Interviewer: The target is 3-hydroxyacyl-CoA dehydrogenase from Micrococcaceae: MRALARTIAQAAVEVLAGTRPVQQLSRTLDPGCLAALQHRAALTRAHAASVQGGQSRLHRSPMVRSVHLCAVTDGVYEASLVVSEELRSRAVAMRLEGNNGAWKVTALEIG

The starting antibody Fv is: VH: QVQLVQSGAEVKKPGASVKVSCKAFGYTFTSNFIHWVRQAPGQGLEWVGWIYPVFGTTNYAQKFQGRVTMTRDTSISTAYMELSRLRSDDTAVYYCARYNVSISALDIWGQGTMVTVSS VL: DIQMTQSPSSVSASVGDRVTIACRASESIGNELNWYQQRPGKAPQLLIYAASKLHSGVPSRFSGSGSGTDFTLTINSLQPEDFATYYCQQAESENLTFGGGTKLEIK

This is the structural model for those sequences.
């Protein structure tokens, strides 16, 4: 569970950074979380374009620094993570729900 | 019917590379991690690393960092482990195993692939 | 990495005996401890997960106990098919580690 939360958080921050296509998360995020992440990534790209006319090159991948995991009930976990980027750290909170051995993020918040 | 089927035995010279395949059957390949575990003749089990097939994200044991590359092809439900700059102490059976996130355990193992490194 | 120490490294026993195998972690792993059976020439198979939960199809003569750093696998009424090597493995870390193994030999 800890590794799954870490890989999702890193991938989600990479989507916001423009280095990962959001559709790669379509199997792991529920439709609401996916749409919200996609919308936020689009706003980030629009802002970057208005400031300097394009995406600057990205120098390194985000790194998960900490994972706090809580079993809420059977089949439900909540995770709090800290993800570092080159110049900042982001807090990530997620809810993971399991159904027939498949796990999905049903709530996602990225600071 | 859930199983992992690995590629056949390989004989390599020191300095070469080997790439072992692991094909999944009877379950959704992208729903769980694939781990690689090796066993030298007469020795115990040694964890090599894991890959998460959805993202291609990997985590390697420190001992193998810089020599191992794990990849996957989700279109054919297959994971790969490539080990480079082989030496005689890399002679082992290499297993792939499914890590079931719900129970936090390696619940399905491939049959193993013998890799022999000799001059 | 979390070090896993198994003891004994080998044990000889008769059919019908009770056998115990110990596993110690270098730091607390809660209940994140798995046991595997490996018969000669075969891949390992999951026996017990979460320290004490039997995997599907595992006979009830197998049991696991412990938490924190000290864990035990017990085989009650040893059968001829139990001739194998047994491994503990921690799942607390994303970097898995195995114990050195315990070879069970039947007299």
């Amino acid at each position: 569970m800890r590794a799954l939360a870490r890989t999702i958080a890193q991938a989600a921050v990479e989507v916001l950074a423009g280095t990962r296509p959001v559709q790669q998360l379509s199997r792991t995020l529920d439709p609401g979380c996916l749409a919200a992440l996609q919308h936020r990534a689009a706003l980030t790209r629009a802002h970057a374009a208005s400031v300097q006319g394009g995406q600057s090159r990205l120098h390194r991948s985000p790194m998960v620094r900490s994972v706090h995991l809580c079993a809420v009930t059977d089949g439900v976990y909540e995770a709090s993570l800290v993800v570092s980027e080159e110049l900042r750290s982001r807090a990530v909170a997620m809810r993971l729900e399991g159904n027939n051995g498949a796990w999905k993020v049903t709530a996602l918040e990225i600071g | 019917q859930v199983q992992l089927v690995q590629s056949g035995a390989e004989v390599k010279k020191p300095g070469a590379s080997v790439k072992v395949s692991c094909k999944a059957f009877g379950y959704t390949f992208t729903s769980n991690f694939i781990h690689w575990v090796r066993q030298a003749p007469g020795q115990g089990l040694e964890w090599v690393g894991w890959i998460y097939p959805v993202f291609g994200t990997t985590n390697y044991a420190q001992k193998f960092q810089g020599r191992v590359t794990m990849t996957r092809d989700t279109s054919i439900s297959t994971a790969y482990m490539e080990l480079s700059r082989l030496r005689s102490d890399d002679t082992a059976v290499y297993y792939c195993a499914r890590y079931n996130v719900s129970i936090s355990a390696l619940d399905i193992w491939g049959q193993g692939t013998m890799v022999t490194v000799s001059s | 990495d979390i070090q896993m120490t198994q003891s004994p490294s080998s044990v000889s026993a008769s059919v019908g005996d009770r056998v115990t195998i110990a596993c110690r972690a270098s730091e607390s792993i809660g209940n994140e401890l798995n046991w595997y059976q490996q018969r000669p020439g075969k891949a390992p198979q999951l026996l017990i997960y979460a320290a004490s939960k039997l995997h599907s199809g595992v006979p009830s003569r197998f049991s696991g106990s412990g938490s924190g750093t000290d864990f035990t696998l017990t085989i009650n009424s040893l059968q001829p098919e139990d001739f194998a090597t047994y491994y503990c493995q921690q799942a607390e870390s994303e970097n898995l580690t195995f114990g050195g193994g315990t070879k069970l030999e039947i007299k």

Designer: All structures and binding outcomes here are predictions, with no affinity measurements behind them.

Interviewer: Numbering sequentially along the heavy chain (HC) and light chain (LC), how does LC Glu94Leu fare?

Designer: The glutamate rests against target Ala3 and forms a salt bridge with Arg6. The candidate comes out far behind in the prediction. It has no reliable docked structure, probably because leucine cannot pair with arginine's charge. The start remains the parent sequence.

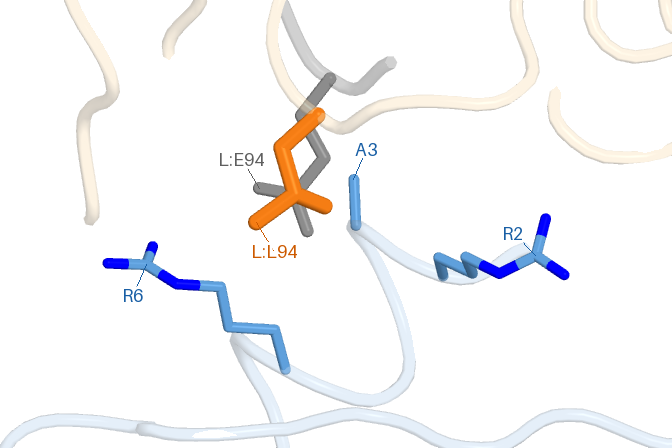
LC Glu94Leu, old side chain gray and new orange, with target Arg2, Ala3 and Arg6 in blue. These views use one predicted model apiece and draw its polar contacts as dashes; the text counts only contacts that most of the models share.

Interviewer: What about HC Tyr52Ser/Phe55Tyr?

Designer: HC Tyr52 lies against target Leu4 and Thr7. HC Phe55 nestles among target Thr7, Ile8, Ala11, Leu25 and Thr28, its backbone hydrogen-bonding to Arg20. The prediction puts this pair far behind, with no dependable placement. Losing a ring or burying a hydroxyl could each be responsible.

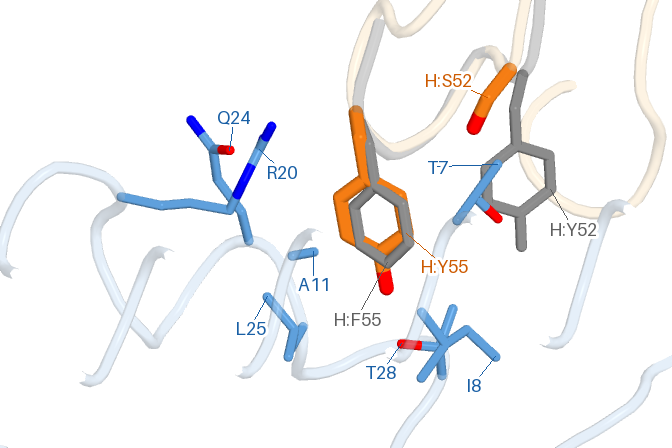
HC Tyr52Ser/Phe55Tyr overlaid on the parent pose, with target Thr7, Ile8, Ala11 and Leu25.

Interviewer: And HC Ser104Glu?

Designer: This CDR-H3 serine has no lasting contact with the target. Glutamate comes out ahead in the prediction and enters the parent sequence. It touches target Met1 and hydrogen-bonds to its backbone, while HC Thr57 leaves target Thr7. The longer side chain apparently reaches a partner that serine cannot.

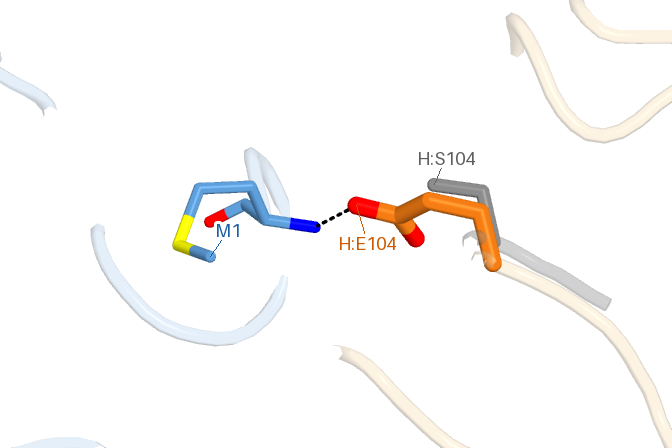
HC Ser104Glu with target Met1.

Interviewer: What does HC Val54Asp/Val101Leu do?

Designer: HC Val54 grazes target Gln24 and Thr28, and HC Val101 sits against target Met1 and Trp103. The candidate comes out about level in the prediction, so the parent sequence stays. Aspartate forms a salt bridge with target Arg27 and a hydrogen bond to Thr28, leucine adds target Leu4, and HC Thr57 regains target Thr7. However, HC Thr30 loses its hydrogen bond to target Arg27, which may offset the gains.

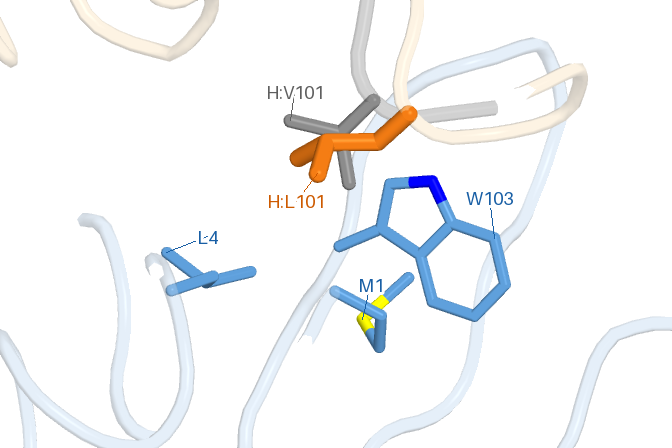
HC Val101Leu with target Met1, Leu4 and Trp103.

Interviewer: How about HC Ser102Leu/LC Glu94Ile?

Designer: The serine hydrogen-bonds to target Trp103, and the glutamate pairs with target Arg6. This candidate falls far behind in the prediction and finds no convincing pose. Neither hydrophobic replacement can reproduce those side-chain bonds, and the earlier LC Glu94Leu result suggests that losing the salt bridge could be enough.

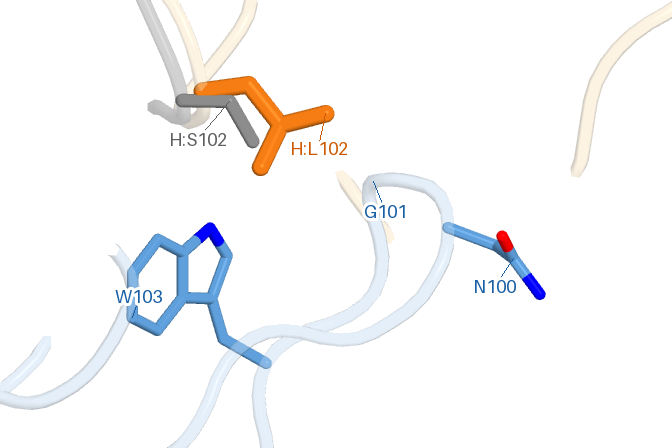
HC Ser102Leu overlaid on the parent pose, with target Asn100, Gly101 and Trp103.

Interviewer: What happens with HC Val101Asn?

Designer: Valine contacts target Met1 and Trp103. Asparagine moves ahead in the prediction and is kept. It touches the same residues, while its surroundings shift: HC Phe33 replaces HC Tyr52 against target Thr7, and HC Tyr52 and Val54 replace HC Phe55 against target Thr28. These contacts do not clearly explain the gain.

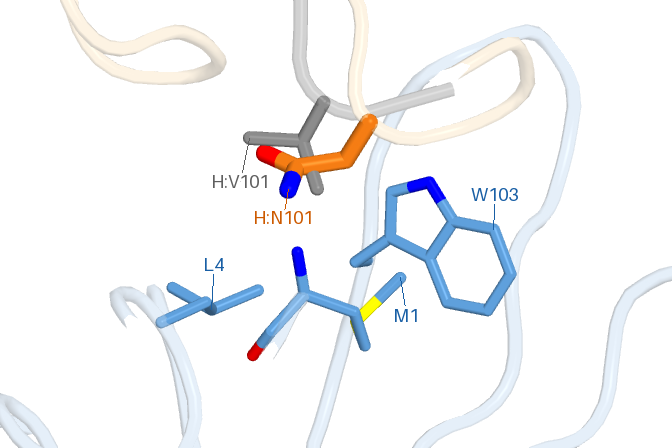
HC Val101Asn with target Met1, Leu4 and Trp103.

Interviewer: And HC Asn32Phe/Val54Thr?

Designer: HC Asn32, in CDR-H1, has no consistent target partner, and HC Val54 leans on target Thr28. The pair comes out ahead in the prediction, and both mutations carry forward. Phenylalanine meets target Gly101, while threonine only skims Gln24 and Thr28. HC Ser31 gains target Ala102, HC Phe55 takes target Thr28 back from HC Tyr52, and HC Asn101 leaves target Trp103. Wider coverage of the target loop may help, but neither mutation can be credited alone.

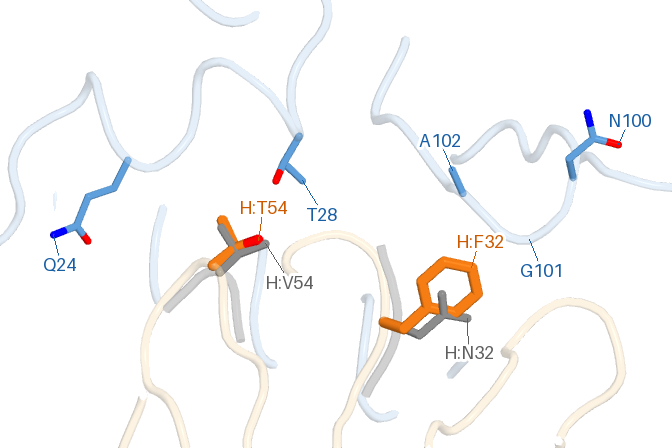
HC Asn32Phe/Val54Thr with target Gln24, Thr28, Gly101 and Ala102.

Interviewer: Where does HC Phe33His land?

Designer: The phenylalanine covers Ala3, Leu4 and Thr7 on the target's first helix. Histidine comes out behind in the prediction and is dropped. It keeps target Ala3 and Leu4 but loses Thr7, although HC Asn101 regains target Trp103. A smaller, more polar ring probably suits this largely nonpolar patch less well.

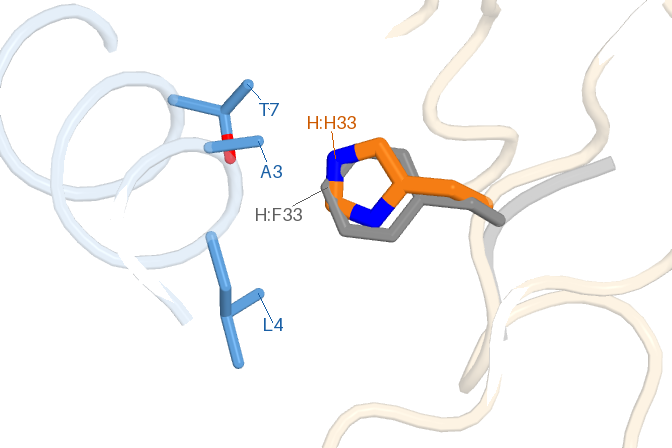
HC Phe33His with target Ala3, Leu4 and Thr7.

Interviewer: What of HC Tyr52Thr/Ser102Val?

Designer: The tyrosine touches target Leu4, and the serine hydrogen-bonds to target Trp103 and the Gly101 backbone. In the prediction, this candidate ends up far behind. Its placement is uncertain, but losing the ring, the serine hydroxyl or both is a plausible cause.

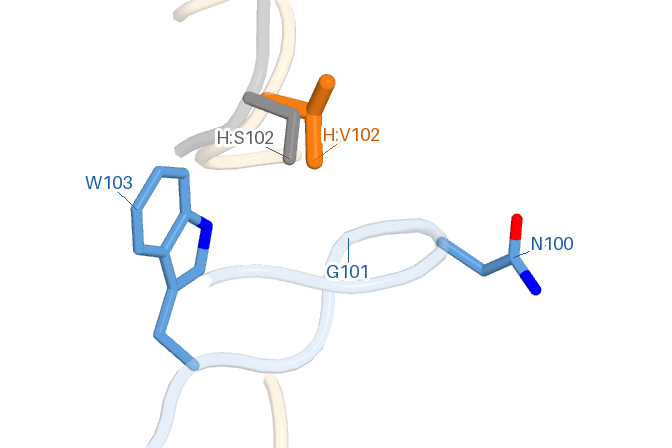
HC Ser102Val overlaid on the parent pose, with target Asn100, Gly101 and Trp103.

Interviewer: How does HC Tyr52Phe/Thr54Leu compare?

Designer: The tyrosine rests on target Leu4, and the threonine brushes target Gln24 and Thr28. The prediction is roughly a tie, leaving the parent sequence unchanged. Phenylalanine holds target Leu4, leucine settles against Thr28, and HC Ser31 loses target Ala102. The tyrosine hydroxyl seems dispensable, at least in this pairing.

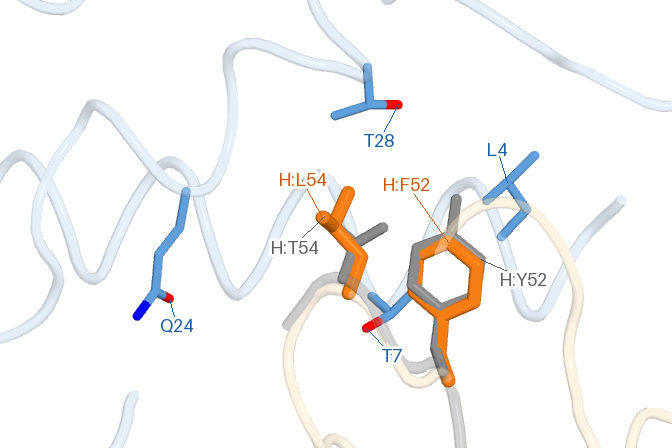
HC Tyr52Phe/Thr54Leu with target Leu4, Thr7, Gln24 and Thr28.

Interviewer: And HC Phe55Arg/LC Glu92Val?

Designer: The phenylalanine sits between the target's helices, against residues including Ile8, Ala11 and Leu25. The glutamate forms a salt bridge with target Arg2. Together the mutations come out far behind in the prediction, without a trustworthy pose. Putting a charge into a hydrophobic site near target Arg20 is a likely cost, though its effect is not isolated.

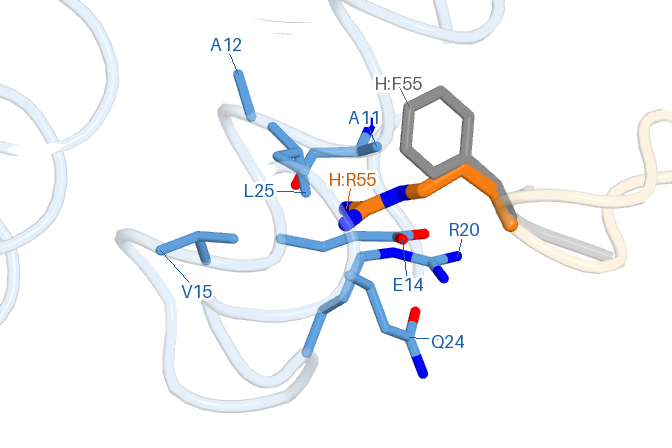
HC Phe55Arg overlaid on the parent pose, with target Ala11, Glu14, Arg20 and Leu25.

Interviewer: What comes of HC Trp50Phe/Thr57His?

Designer: In CDR-H2, the tryptophan spans target Ala3, Arg6 and Thr7, and the threonine touches Thr7. The prediction places this candidate ahead, making it the parent sequence. Phenylalanine retains only target Ala3, but histidine hydrogen-bonds to target Thr7, Gln10, Glu14 and Arg20 and lies against Ala11. HC Tyr52 regains target Thr7, while HC Ser31 loses target Ala102. The new polar network plausibly drives the gain, though the smaller neighboring ring may contribute.

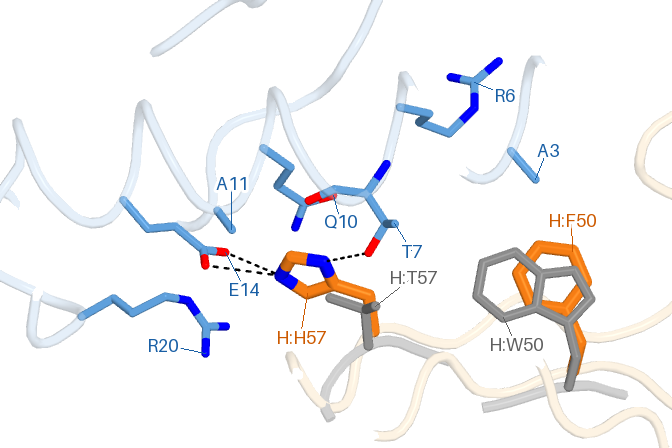
HC Trp50Phe/Thr57His with target Ala3, Thr7, Gln10, Glu14 and Arg20.

Interviewer: How does LC Glu92Tyr do?

Designer: The glutamate holds target Arg2 through a salt bridge and a backbone hydrogen bond. Tyrosine comes out about even in the prediction and is not adopted. It scarcely reaches that arginine, so this salt bridge appears expendable. That also points toward HC Phe55Arg as the main problem in the earlier pair.

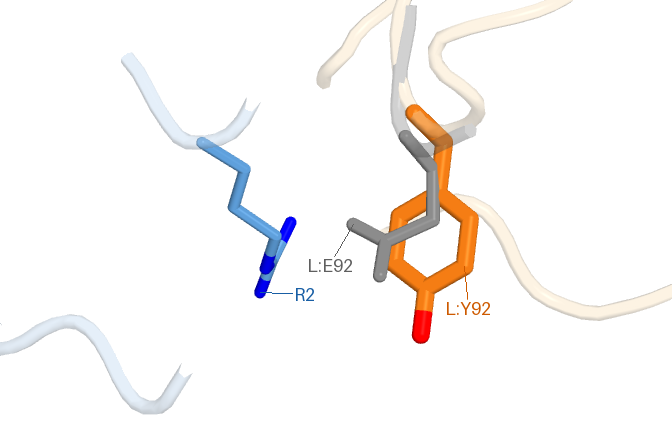
LC Glu92Tyr with target Arg2.

Interviewer: What about HC His57Arg/Ser102Leu?

Designer: The histidine bonds to target Thr7, Gln10, Glu14 and Arg20, and the serine to target Trp103. This pair drops far behind in the prediction, and no reliable complex emerges. Arginine may be too long for the polar site, and leucine lacks a hydroxyl, but their effects cannot be separated.

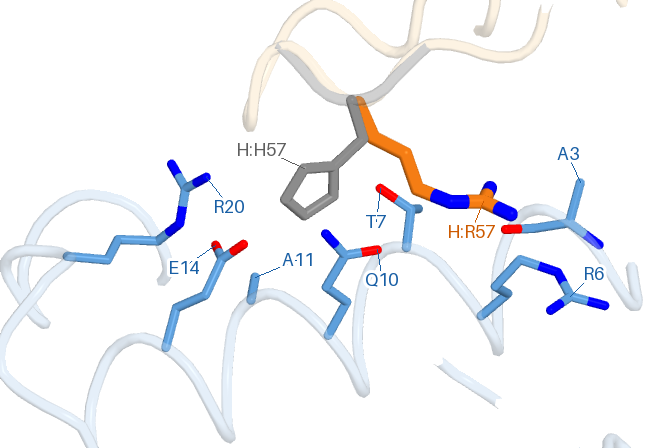
HC His57Arg overlaid on the parent pose, with target Thr7, Gln10, Glu14 and Arg20.

Interviewer: And HC Tyr52Thr by itself?

Designer: The ring lies across target Leu4 and Thr7. Threonine comes out far behind in the prediction, with no settled pose. Since the candidates with serine or threonine here all trail, while the one with phenylalanine ties, the position probably needs aromatic bulk.

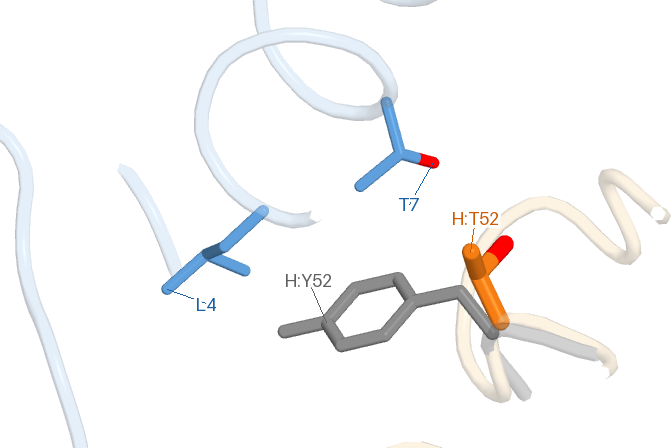
HC Tyr52Thr overlaid on the parent pose, with target Leu4 and Thr7.

Interviewer: How does HC His57Trp/Ser102Met fare?

Designer: Again, histidine supplies the network around target Gln10 and Glu14, and serine bonds to target Trp103. The prediction leaves this candidate far behind. Tryptophan rests on target Arg6 and Thr7, and methionine on Trp103, but neither keeps the hydrogen bonds. HC Asn101 also loses its bond to the target Met1 backbone. Nonpolar contact apparently cannot replace these polar links.

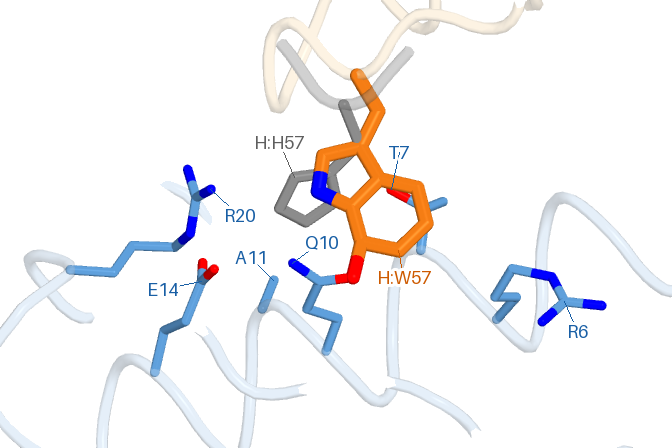
HC His57Trp with target Arg6, Thr7, Gln10, Glu14 and Arg20.

Interviewer: Which candidate is best overall?

Designer: The one carrying HC Asn32Phe/Trp50Phe/Val54Thr/Thr57His/Val101Asn/Ser104Glu, with LC unchanged. It comes out far ahead of the start in the prediction, with a confidently modelled interface.

Its sequence is: VH: QVQLVQSGAEVKKPGASVKVSCKAFGYTFTSFFIHWVRQAPGQGLEWVGFIYPTFGHTNYAQKFQGRVTMTRDTSISTAYMELSRLRSDDTAVYYCARYNNSIEALDIWGQGTMVTVSS VL: DIQMTQSPSSVSASVGDRVTIACRASESIGNELNWYQQRPGKAPQLLIYAASKLHSGVPSRFSGSGSGTDFTLTINSLQPEDFATYYCQQAESENLTFGGGTKLEIK

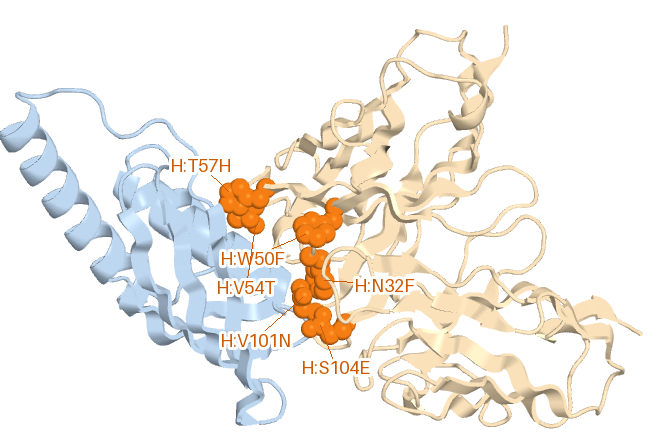
The final complex, target pale blue and binder pale orange, with side chains that differ from the start as orange spheres.

Interviewer: What does this target want from a binder?

Designer: The predictions favor aromatic rings at HC 33, 52 and 55, covering the target's helical surface from Ala3 and Leu4 to Leu25. Around them, they favor specific polar partners: LC Glu94 for target Arg6, HC His57 for target Gln10, Glu14 and Arg20, HC Asn101 and Glu104 for the target Met1 backbone, and HC Ser102 for target Trp103. Phenylalanines at HC 32 and 50 also fit, though the evidence for HC 32, 50, 55, 57 and 102 comes only from paired mutations. HC 54 and LC 92 appear more tolerant.

The predictions disfavor small residues at HC 52, histidine at HC 33 and hydrophobic replacements at LC 94. Less certainly, they argue against arginine or tyrosine at HC 55, side chains larger than histidine at HC 57, and hydrophobic ones at HC 102.